The binder covers a long stretch of SecB, a bacterial chaperone that holds proteins unfolded for export. Its first strand runs alongside an exposed SecB strand, while its first helix lies against a neighbouring loop and helix. Nothing here is measured in a lab: structures and outcomes alike are computer predictions.

The target sequence: MTEQAQRVFQIQRIYVKDLSFESPGAPEVFSGKWSPTANMQLNNSARRIGEGNDYEVEVAVTLTAEQEGKTIYLVEIKQAGIFTISGAGEQELEQLLGAYCPSILFPYLREVVASTINHGSFPAFQLQPINFDALFQQAKAKRAEQVEQADQTAH

The 92-residue starting binder: GPDENGEWNFWRLSIRVEPRDEGITLTVVQKAVNLAISVANEFAAARPDEPQDYEVKFRDGREGYLLRIHVEQDANLLTVEAILSYDPELTQ

The two are predicted to dock like this:
């Protein structure tokens, strides 16, 4: 029997790992002009769970709305999932952890962000779709090298 | 591979919006995020080993905006930092 790599990708669990919200200018903020500036940070992380084939992947957002030097609201949310991944080489594993898994988690994160801000009675905020392949850059340099190698072998 | 703590960190994106009396809507901020990502993706393919700075101008309706983007690759981490401002010269 020829041994073929058994490629497994399975979502085991999706959960909010951290959720914080502050509205320090309430109630006065609600009677004033609504003209905030926004600062947002979005990042990922992943780690192997134990020695098996399970990984925790996280997409985190920090969003601060400020006006006239004061914080109107602050949101911090970490959206995570546990994924079973086996039969993938290192390059494919990293693409899954850095792009595909974040793309699965992001709609959940988007909903939590929107609902959290809505609970504060602030104007609606919806994160638009994000191209996670664009954020994941490992493939670009190695893709150019792989295309050159494939062209040489194809001749 | 993972870092010394067994973690993979592939990307980080941040955007700061410069103050404006009329404000800048969150819809415009999200459009700026997508533009910053698109620019970083195209230029990271061309120059993956050097920090780069870009300027992108765009409109939303009649209003013009300037997006300044800094992209940096450090080992396995892509950092995208953007600053969004209102651009009265582009505004109609």
């Amino acid at each position: 029997m020829t041994e073929q790599a058994q490629r497994v990708f399975q979502i085991q669990r999706i959960y909010v790992k951290d959720l914080s919200f502050e509205s320090p200018g309430a109630p006065e903020v609600f009677s004033g002009k609504w003209s905030p500036t926004a600062n947002m940070q979005l990042n990922n992380s992943a780690r192997r769970i134990g020695e098996g084939n399970d990984y925790e992947v996280e997409v985190a957002v920090t969003l601060t709305a400020e006006q006239e030097g004061k914080t109107i609201y602050l949101v911090e949310i970490k959206q995570a999932g546990i994924f079973t991944i086996s039969g993938a080489g290192e390059q494919e594993l990293e693409q899954l952890l850095g792009a595909y898994c974040p793309s699965i988690l992001f709609p959940y994160l988007r909903e939590v962000v929107a609902s959290t801000i809505n609970h504060g009675s602030f104007p609606a905020f919806q994160l638009q779709p994000i191209n996670f392949d664009a954020l994941f850059q490992q493939a670009k340099a190695k893709r150019a090298e792989q295309v050159e190698q494939a062209d040489q072998t194809a001749h | 591979g993972p870092d010394e703590n067994g973690e993979w960190n592939f990307w980080r994106l941040s955007i700061r919006v410069e103050p404006r009396d009329e404000g800048i809507t969150l819809t415009v901020v999200q459009k700026a995020v997508n533009l910053a990502i698109s620019v970083a993706n195209e230029f990271a393919a061309a120059r993956p080993d050097e920090p780069q700075d870009y300027e992108v101008k765009f409109r939303d309706g009649r209003e013009g905006y300037l997006l300044r983007i800094h992209v940096e690759q450090d080992a396995n981490l892509l950092t995208v930092e953007a600053i969004l401002s209102y651009d009265p010269e582009l505004t109609q």

Each variant makes two swaps in the working design, the best binder so far.

## Variant 1: I37F and N41I

Given I37F and N41I, predicted binding drops sharply. In the binder's first helix, Ile37 rests against SecB's Ile130, Ala134 and Leu135, and Asn41 grazes Ala134. Neither replacement keeps a steady contact, and the pose shifts. The phenylalanine ring may be too bulky here, though either swap could be responsible. The starting design stays.

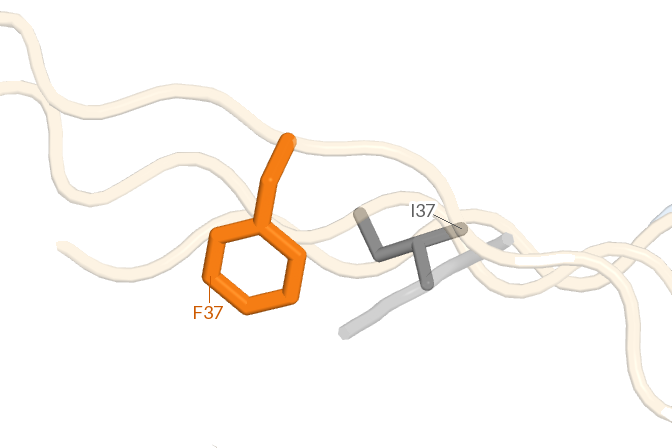
I37F, with the old binder overlaid on the new pose: old side chains are gray, new ones orange and target residues blue, though none is near enough to draw here. Dashes in these pictures mark polar contacts in a single prediction; some don't hold up in repeat predictions, and the text doesn't count them.

## Variant 2: N9K and N41D

The way I read the prediction, N9K with N41D is a non-event for binding. On the binder's first strand, Lys9 leans on SecB's Ser45, which Asn9 only brushes. In the helix, Asp41 adds a backbone hydrogen bond to the target's Gln138. These small additions earn neither swap a place.

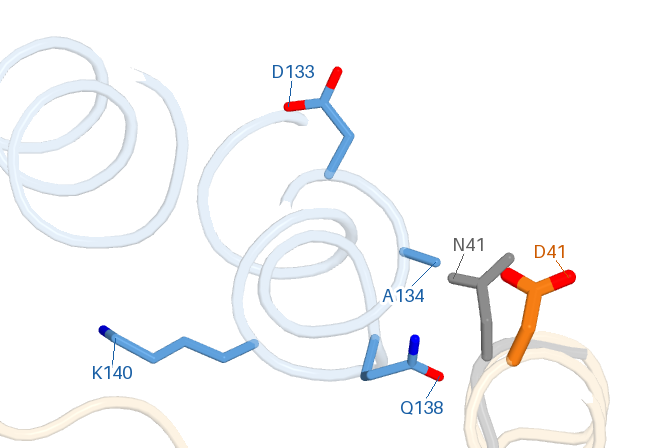
N41D beside SecB's Asp133, Ala134, Gln138 and Lys140.

## Variant 3: W11L and G23H

Against the working design, W11L with G23H likely wins on binding. The binder's Trp11 reaches from the strand to SecB's Leu42, Pro102, Phe132 and Leu135, among others. Leu11 keeps just Leu135 and the backbone pairing with Asn44, while His23, in a loop, loses glycine's backbone bond to the target's Ser35.

The pose shifts, and the binder's Phe10 now pairs with Asn44 too. Perhaps a smaller residue at 11 lets the strands settle together, but the swaps are not tested separately. Both carry forward.

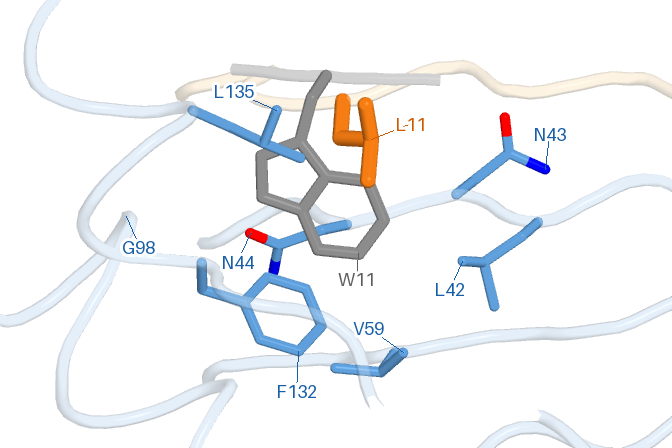
W11L among SecB's Leu42, Asn44, Phe132 and Leu135.

## Variant 4: V17T and I24L

With V17T and I24L in place, SecB is predicted to be engaged about as well as before. Threonine, branched like valine and suited to strands, trades a backbone bond to the target's Asn39 for bonds to Ala38. In the loop, Leu24 loses isoleucine's backbone bond to SecB's Thr37. The changes may offset each other, and neither is kept.

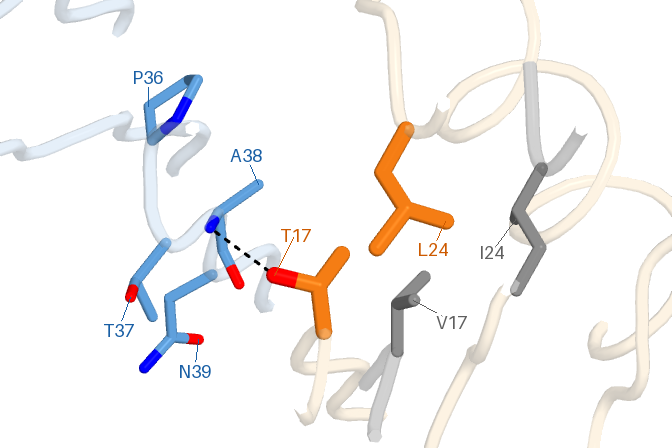
V17T and I24L near SecB's Pro36, Thr37, Ala38 and Asn39.

## Variant 5: R12M and V17H

For R12M with V17H, the computed verdict is detrimental. Both sit on the binder's first strand. Met12, like arginine, hardly reaches SecB, while His17 keeps the backbone bond to the target's Asn39 and adds contact with Thr37 and Ala38. The binder's Arg20 leaves SecB's Gly69, but the contacts offer no clear explanation. Both swaps are dropped.

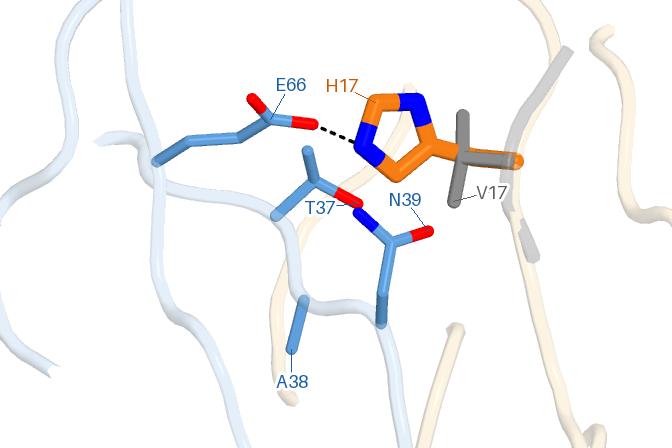
V17H beside SecB's Thr37, Ala38, Asn39 and Glu66.

## Variant 6: F10L and F43Y

Predicted binding rises with F10L and F43Y. The binder's Phe10 lies against SecB's Asn44, Leu97, Gly98 and Phe136, whereas Leu10 sits by Gln41. The strand has slid, so the binder's Trp8 pairs with Asn44 instead of Ala46.

In the helix, Tyr43 reaches the target's Gln138, where phenylalanine has no steady contact. Its hydroxyl may suit that polar neighbourhood, although the new strand alignment could matter as much. Both swaps join the working design.

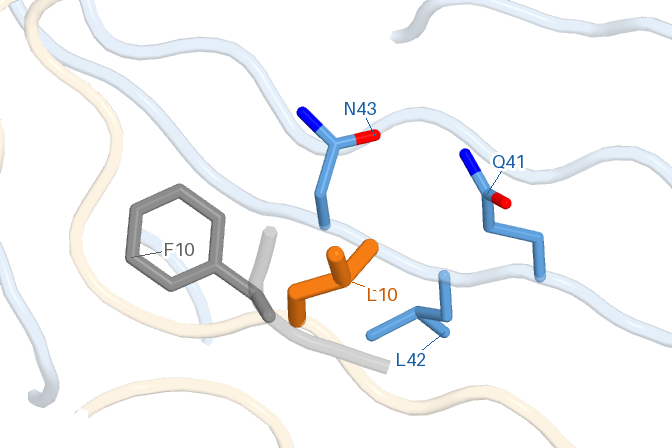
F10L near SecB's Gln41, Leu42 and Asn43, with the old binder overlaid on the new pose.

## Variant 7: N9T and I24Y

As I read it, N9T with I24Y leaves expected binding unchanged. The binder's Asn9 hydrogen-bonds to SecB's Asn44 and Gly98 and touches Leu135, all of which Thr9 gives up. Tyr24 gains backbone pairing with the target's Trp34, which isoleucine only skims. The loop may make up for the strand's losses. The working design stands.

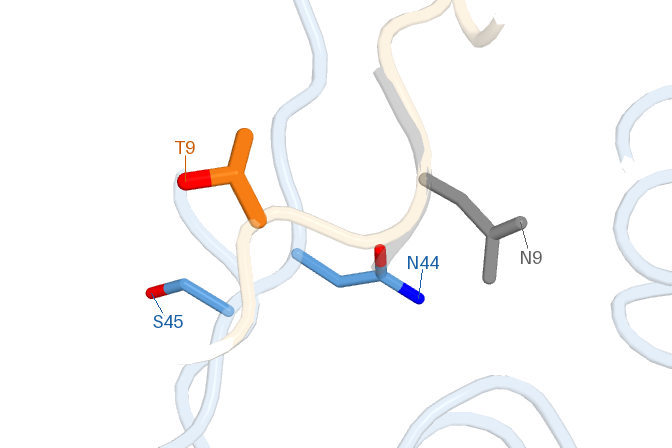
N9T near SecB's Asn44 and Ser45, with the old binder overlaid on the new pose.

## Variant 8: G6H and N34L

G6H with N34L likely ties the working design on binding. His6 keeps glycine's pairing with SecB's Ala46, a bond that needs only backbone. In the helix, Leu34 cannot make asparagine's hydrogen bonds to the backbone of the target's Gln126 and Gln128, but it adds contact with Phe125. Nonpolar packing may stand in for those bonds. Neither swap is adopted.

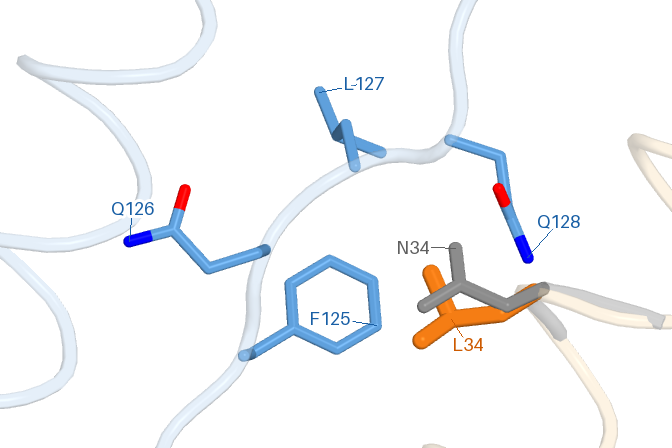
N34L against SecB's Phe125, Gln126, Leu127 and Gln128.

## Variant 9: I15F and I24V

With I15F and I24V in place, the modelled hold on SecB is weaker. Phe15 keeps isoleucine's strand pairing with the target's Ala38 and also touches Thr37, while position 24 stays at the fringe. However, the binder's Asp21, Leu26 and Val29 lose contact with SecB's Ser35, Pro36 and Ala38, respectively. The larger ring may be crowding this end of the interface. Both swaps are left behind.

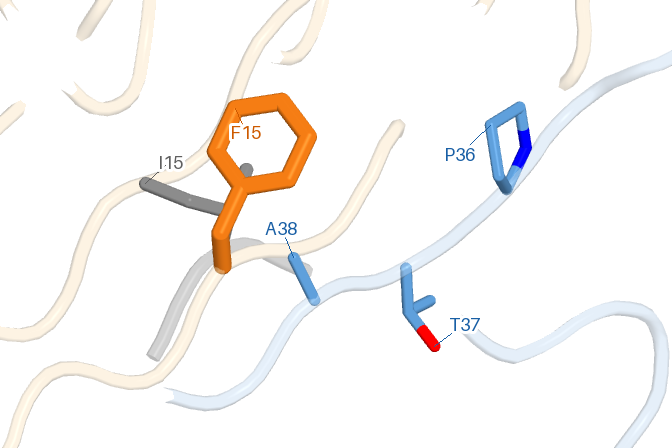
I15F beside SecB's Pro36, Thr37 and Ala38.

## Variant 10: W8S and R20Q

The computed verdict on W8S with R20Q is that little changes. Ser8 keeps the backbone pairing with SecB's Asn44 but sheds tryptophan's packing against Glu94, Leu97, Gly98 and Phe136. In the loop, uncharged Gln20 loses arginine's salt bridge to the target's Glu68. The contacts don't explain why this costs so little. The working design is unchanged.

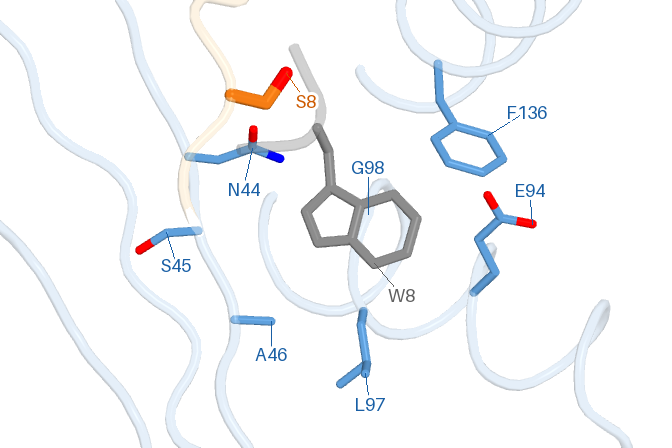
W8S near SecB's Asn44, Glu94, Leu97 and Phe136.

## Variant 11: I37L and A44V

Given I37L and A44V, both in the binder's helix, predicted binding stays level. Leu37 keeps SecB's Met40 and Gln128 as neighbours and adds Ile130. Val44 retains alanine's contacts with the target's Ala134 and Leu135 and adds Gln138. This face seems to tolerate modest nonpolar changes without rewarding them, and neither is kept.

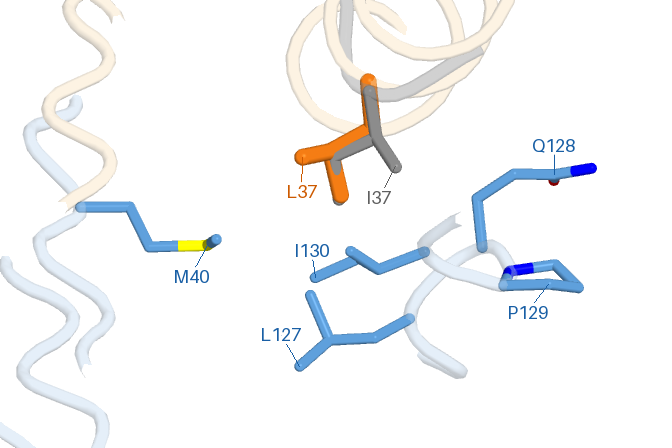
I37L among SecB's Met40, Leu127, Gln128 and Ile130.

## Variant 12: L11T and S14E

To my eye, L11T with S14E is a gain for predicted binding. The binder's Leu11 pairs with SecB's Leu42. Thr11 instead pairs with Asn44, hydrogen-bonds to it through its side chain, and nestles against Leu135 and Phe136. Glu14 reaches the target's Gln41, while serine only grazes Ala38 and Asn39.

The strand has slid back, returning the binder's Trp8 to SecB's Ala46, Arg47 and Tyr55. Threonine's hydroxyl and methyl plausibly suit this part-polar, part-greasy site, though Glu14 may share the credit. Both carry forward.

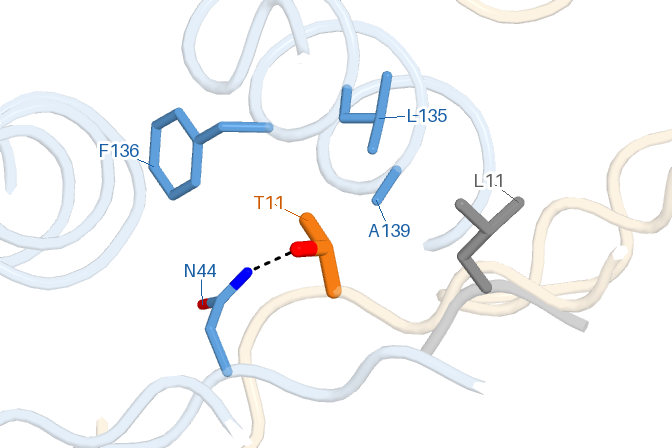
L11T by SecB's Asn44, Leu135 and Phe136, with the old binder overlaid on the new pose.

## Variant 13: L26Y and L78E

Set against the working design, L26Y with L78E is a likely draw on binding. In the helix, Tyr26 keeps leucine's contacts with SecB's Pro36, Tyr73 and Pro123, adding Ala65 and a hydrogen bond to Tyr73. On the fourth strand, Glu78 still touches the target's Leu135 and now bonds to Gln138. The binder's Gln30 loses its own bond to Tyr73, perhaps offsetting the gains. Neither swap stays.

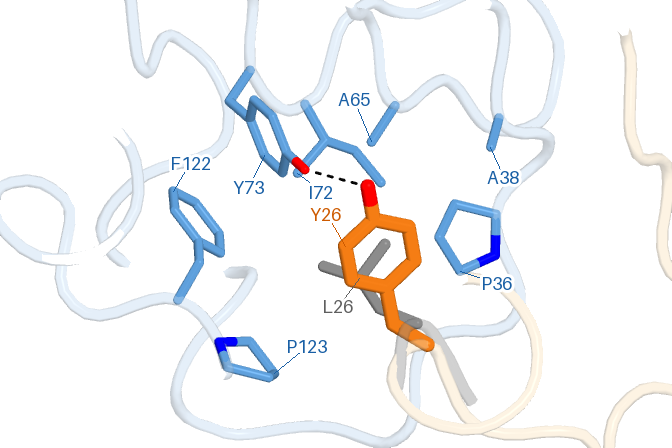
L26Y among SecB's Pro36, Ala65, Tyr73 and Pro123.

## Variant 14: R16K and Q30N

With R16K and Q30N, the modelled grip on SecB is much the same. On the strand, Lys16 stays against the target's Thr37 but drops arginine's hydrogen bond to Asn39. In the helix, the shorter Asn30 touches Phe125 but loses glutamine's bonds to Tyr73, Pro123 and Ala124. Those bonds appear dispensable, and the working design remains.

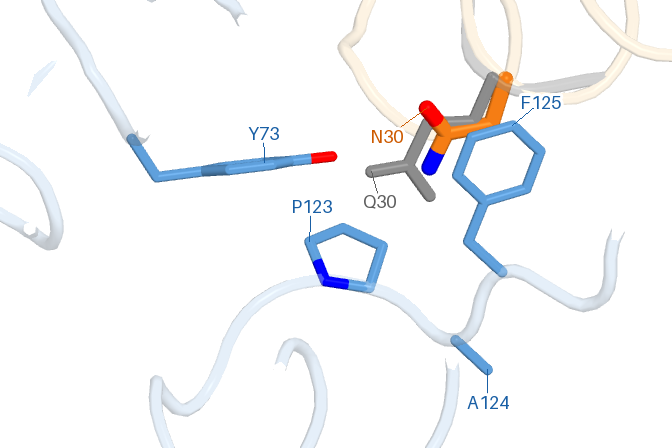
Q30N near SecB's Tyr73, Pro123, Ala124 and Phe125.

## Variant 15: W8Y and I24V

The computed verdict on W8Y with I24V is inconsequential. Tyr8 preserves the pairing with SecB's Ala46 and the contacts with Glu94 and Leu97, but the smaller ring misses Arg47, Tyr55 and Leu93. Val24 keeps the backbone bond to the target's Ser35. Neither is kept. Valine's tolerance here points toward Phe15 as the trouble in variant 9, although the working design has since changed.

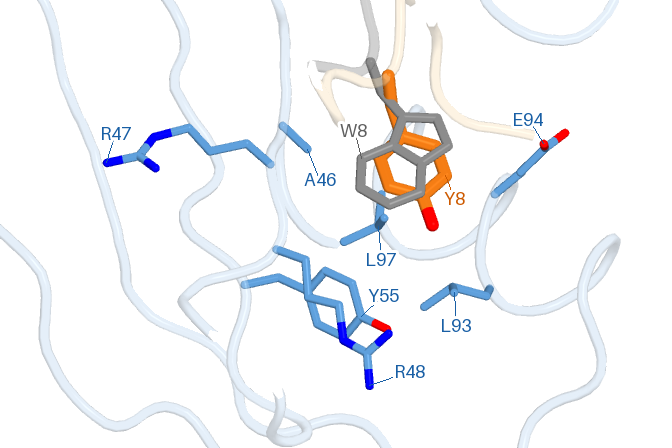
W8Y among SecB's Ala46, Tyr55, Glu94 and Leu97.

## What SecB wants from a binder

The best design is variant 12, carrying F10L, W11T, S14E, G23H and F43Y. It is predicted to bind far better than the start, with a confidently modelled interface.

Its sequence: GPDENGEWNLTRLEIRVEPRDEHITLTVVQKAVNLAISVANEYAAARPDEPQDYEVKFRDGREGYLLRIHVEQDANLLTVEAILSYDPELTQ

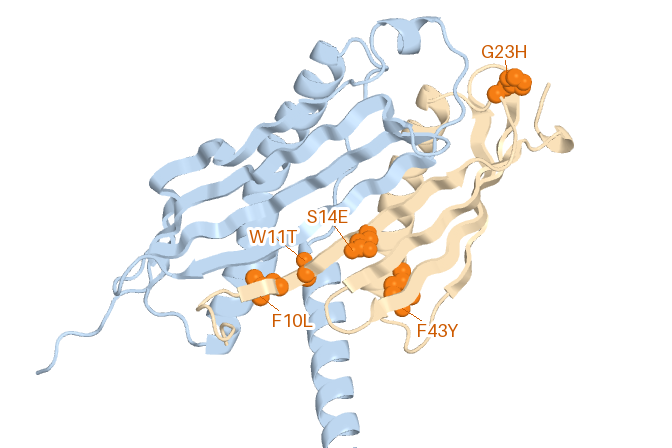
The final complex, with SecB pale blue, the binder pale orange and side chains that differ from the start as orange spheres.

The predictions favor a binder strand, positions 8 to 17, paired backbone to backbone with SecB from Ala46 to Ala38. Along it they favor leucine at 10 against the target's Leu97, threonine at 11 between Asn44 and Leu135, and glutamate at 14 by Gln41. Nonpolar side chains at 13 and 15 cover SecB's Met40.

On the binder's helix, the favored design has nonpolar residues at 26, 33, 37 and 44, amides at 30, 34 and 41 bonding to the target's loop backbone, and tyrosine at 43 against Gln138. Binder positions 8, 9, 24, 30 and 34 look forgiving.

The predictions argue for avoiding rings at binder positions 15, 17 and 37, although each was tried only alongside a second swap. Extra contacts alone are a poor guide: the two variants that move the strand's pairing by two residues, and the one that removes Trp11 and shifts the pose, are where predicted binding improves.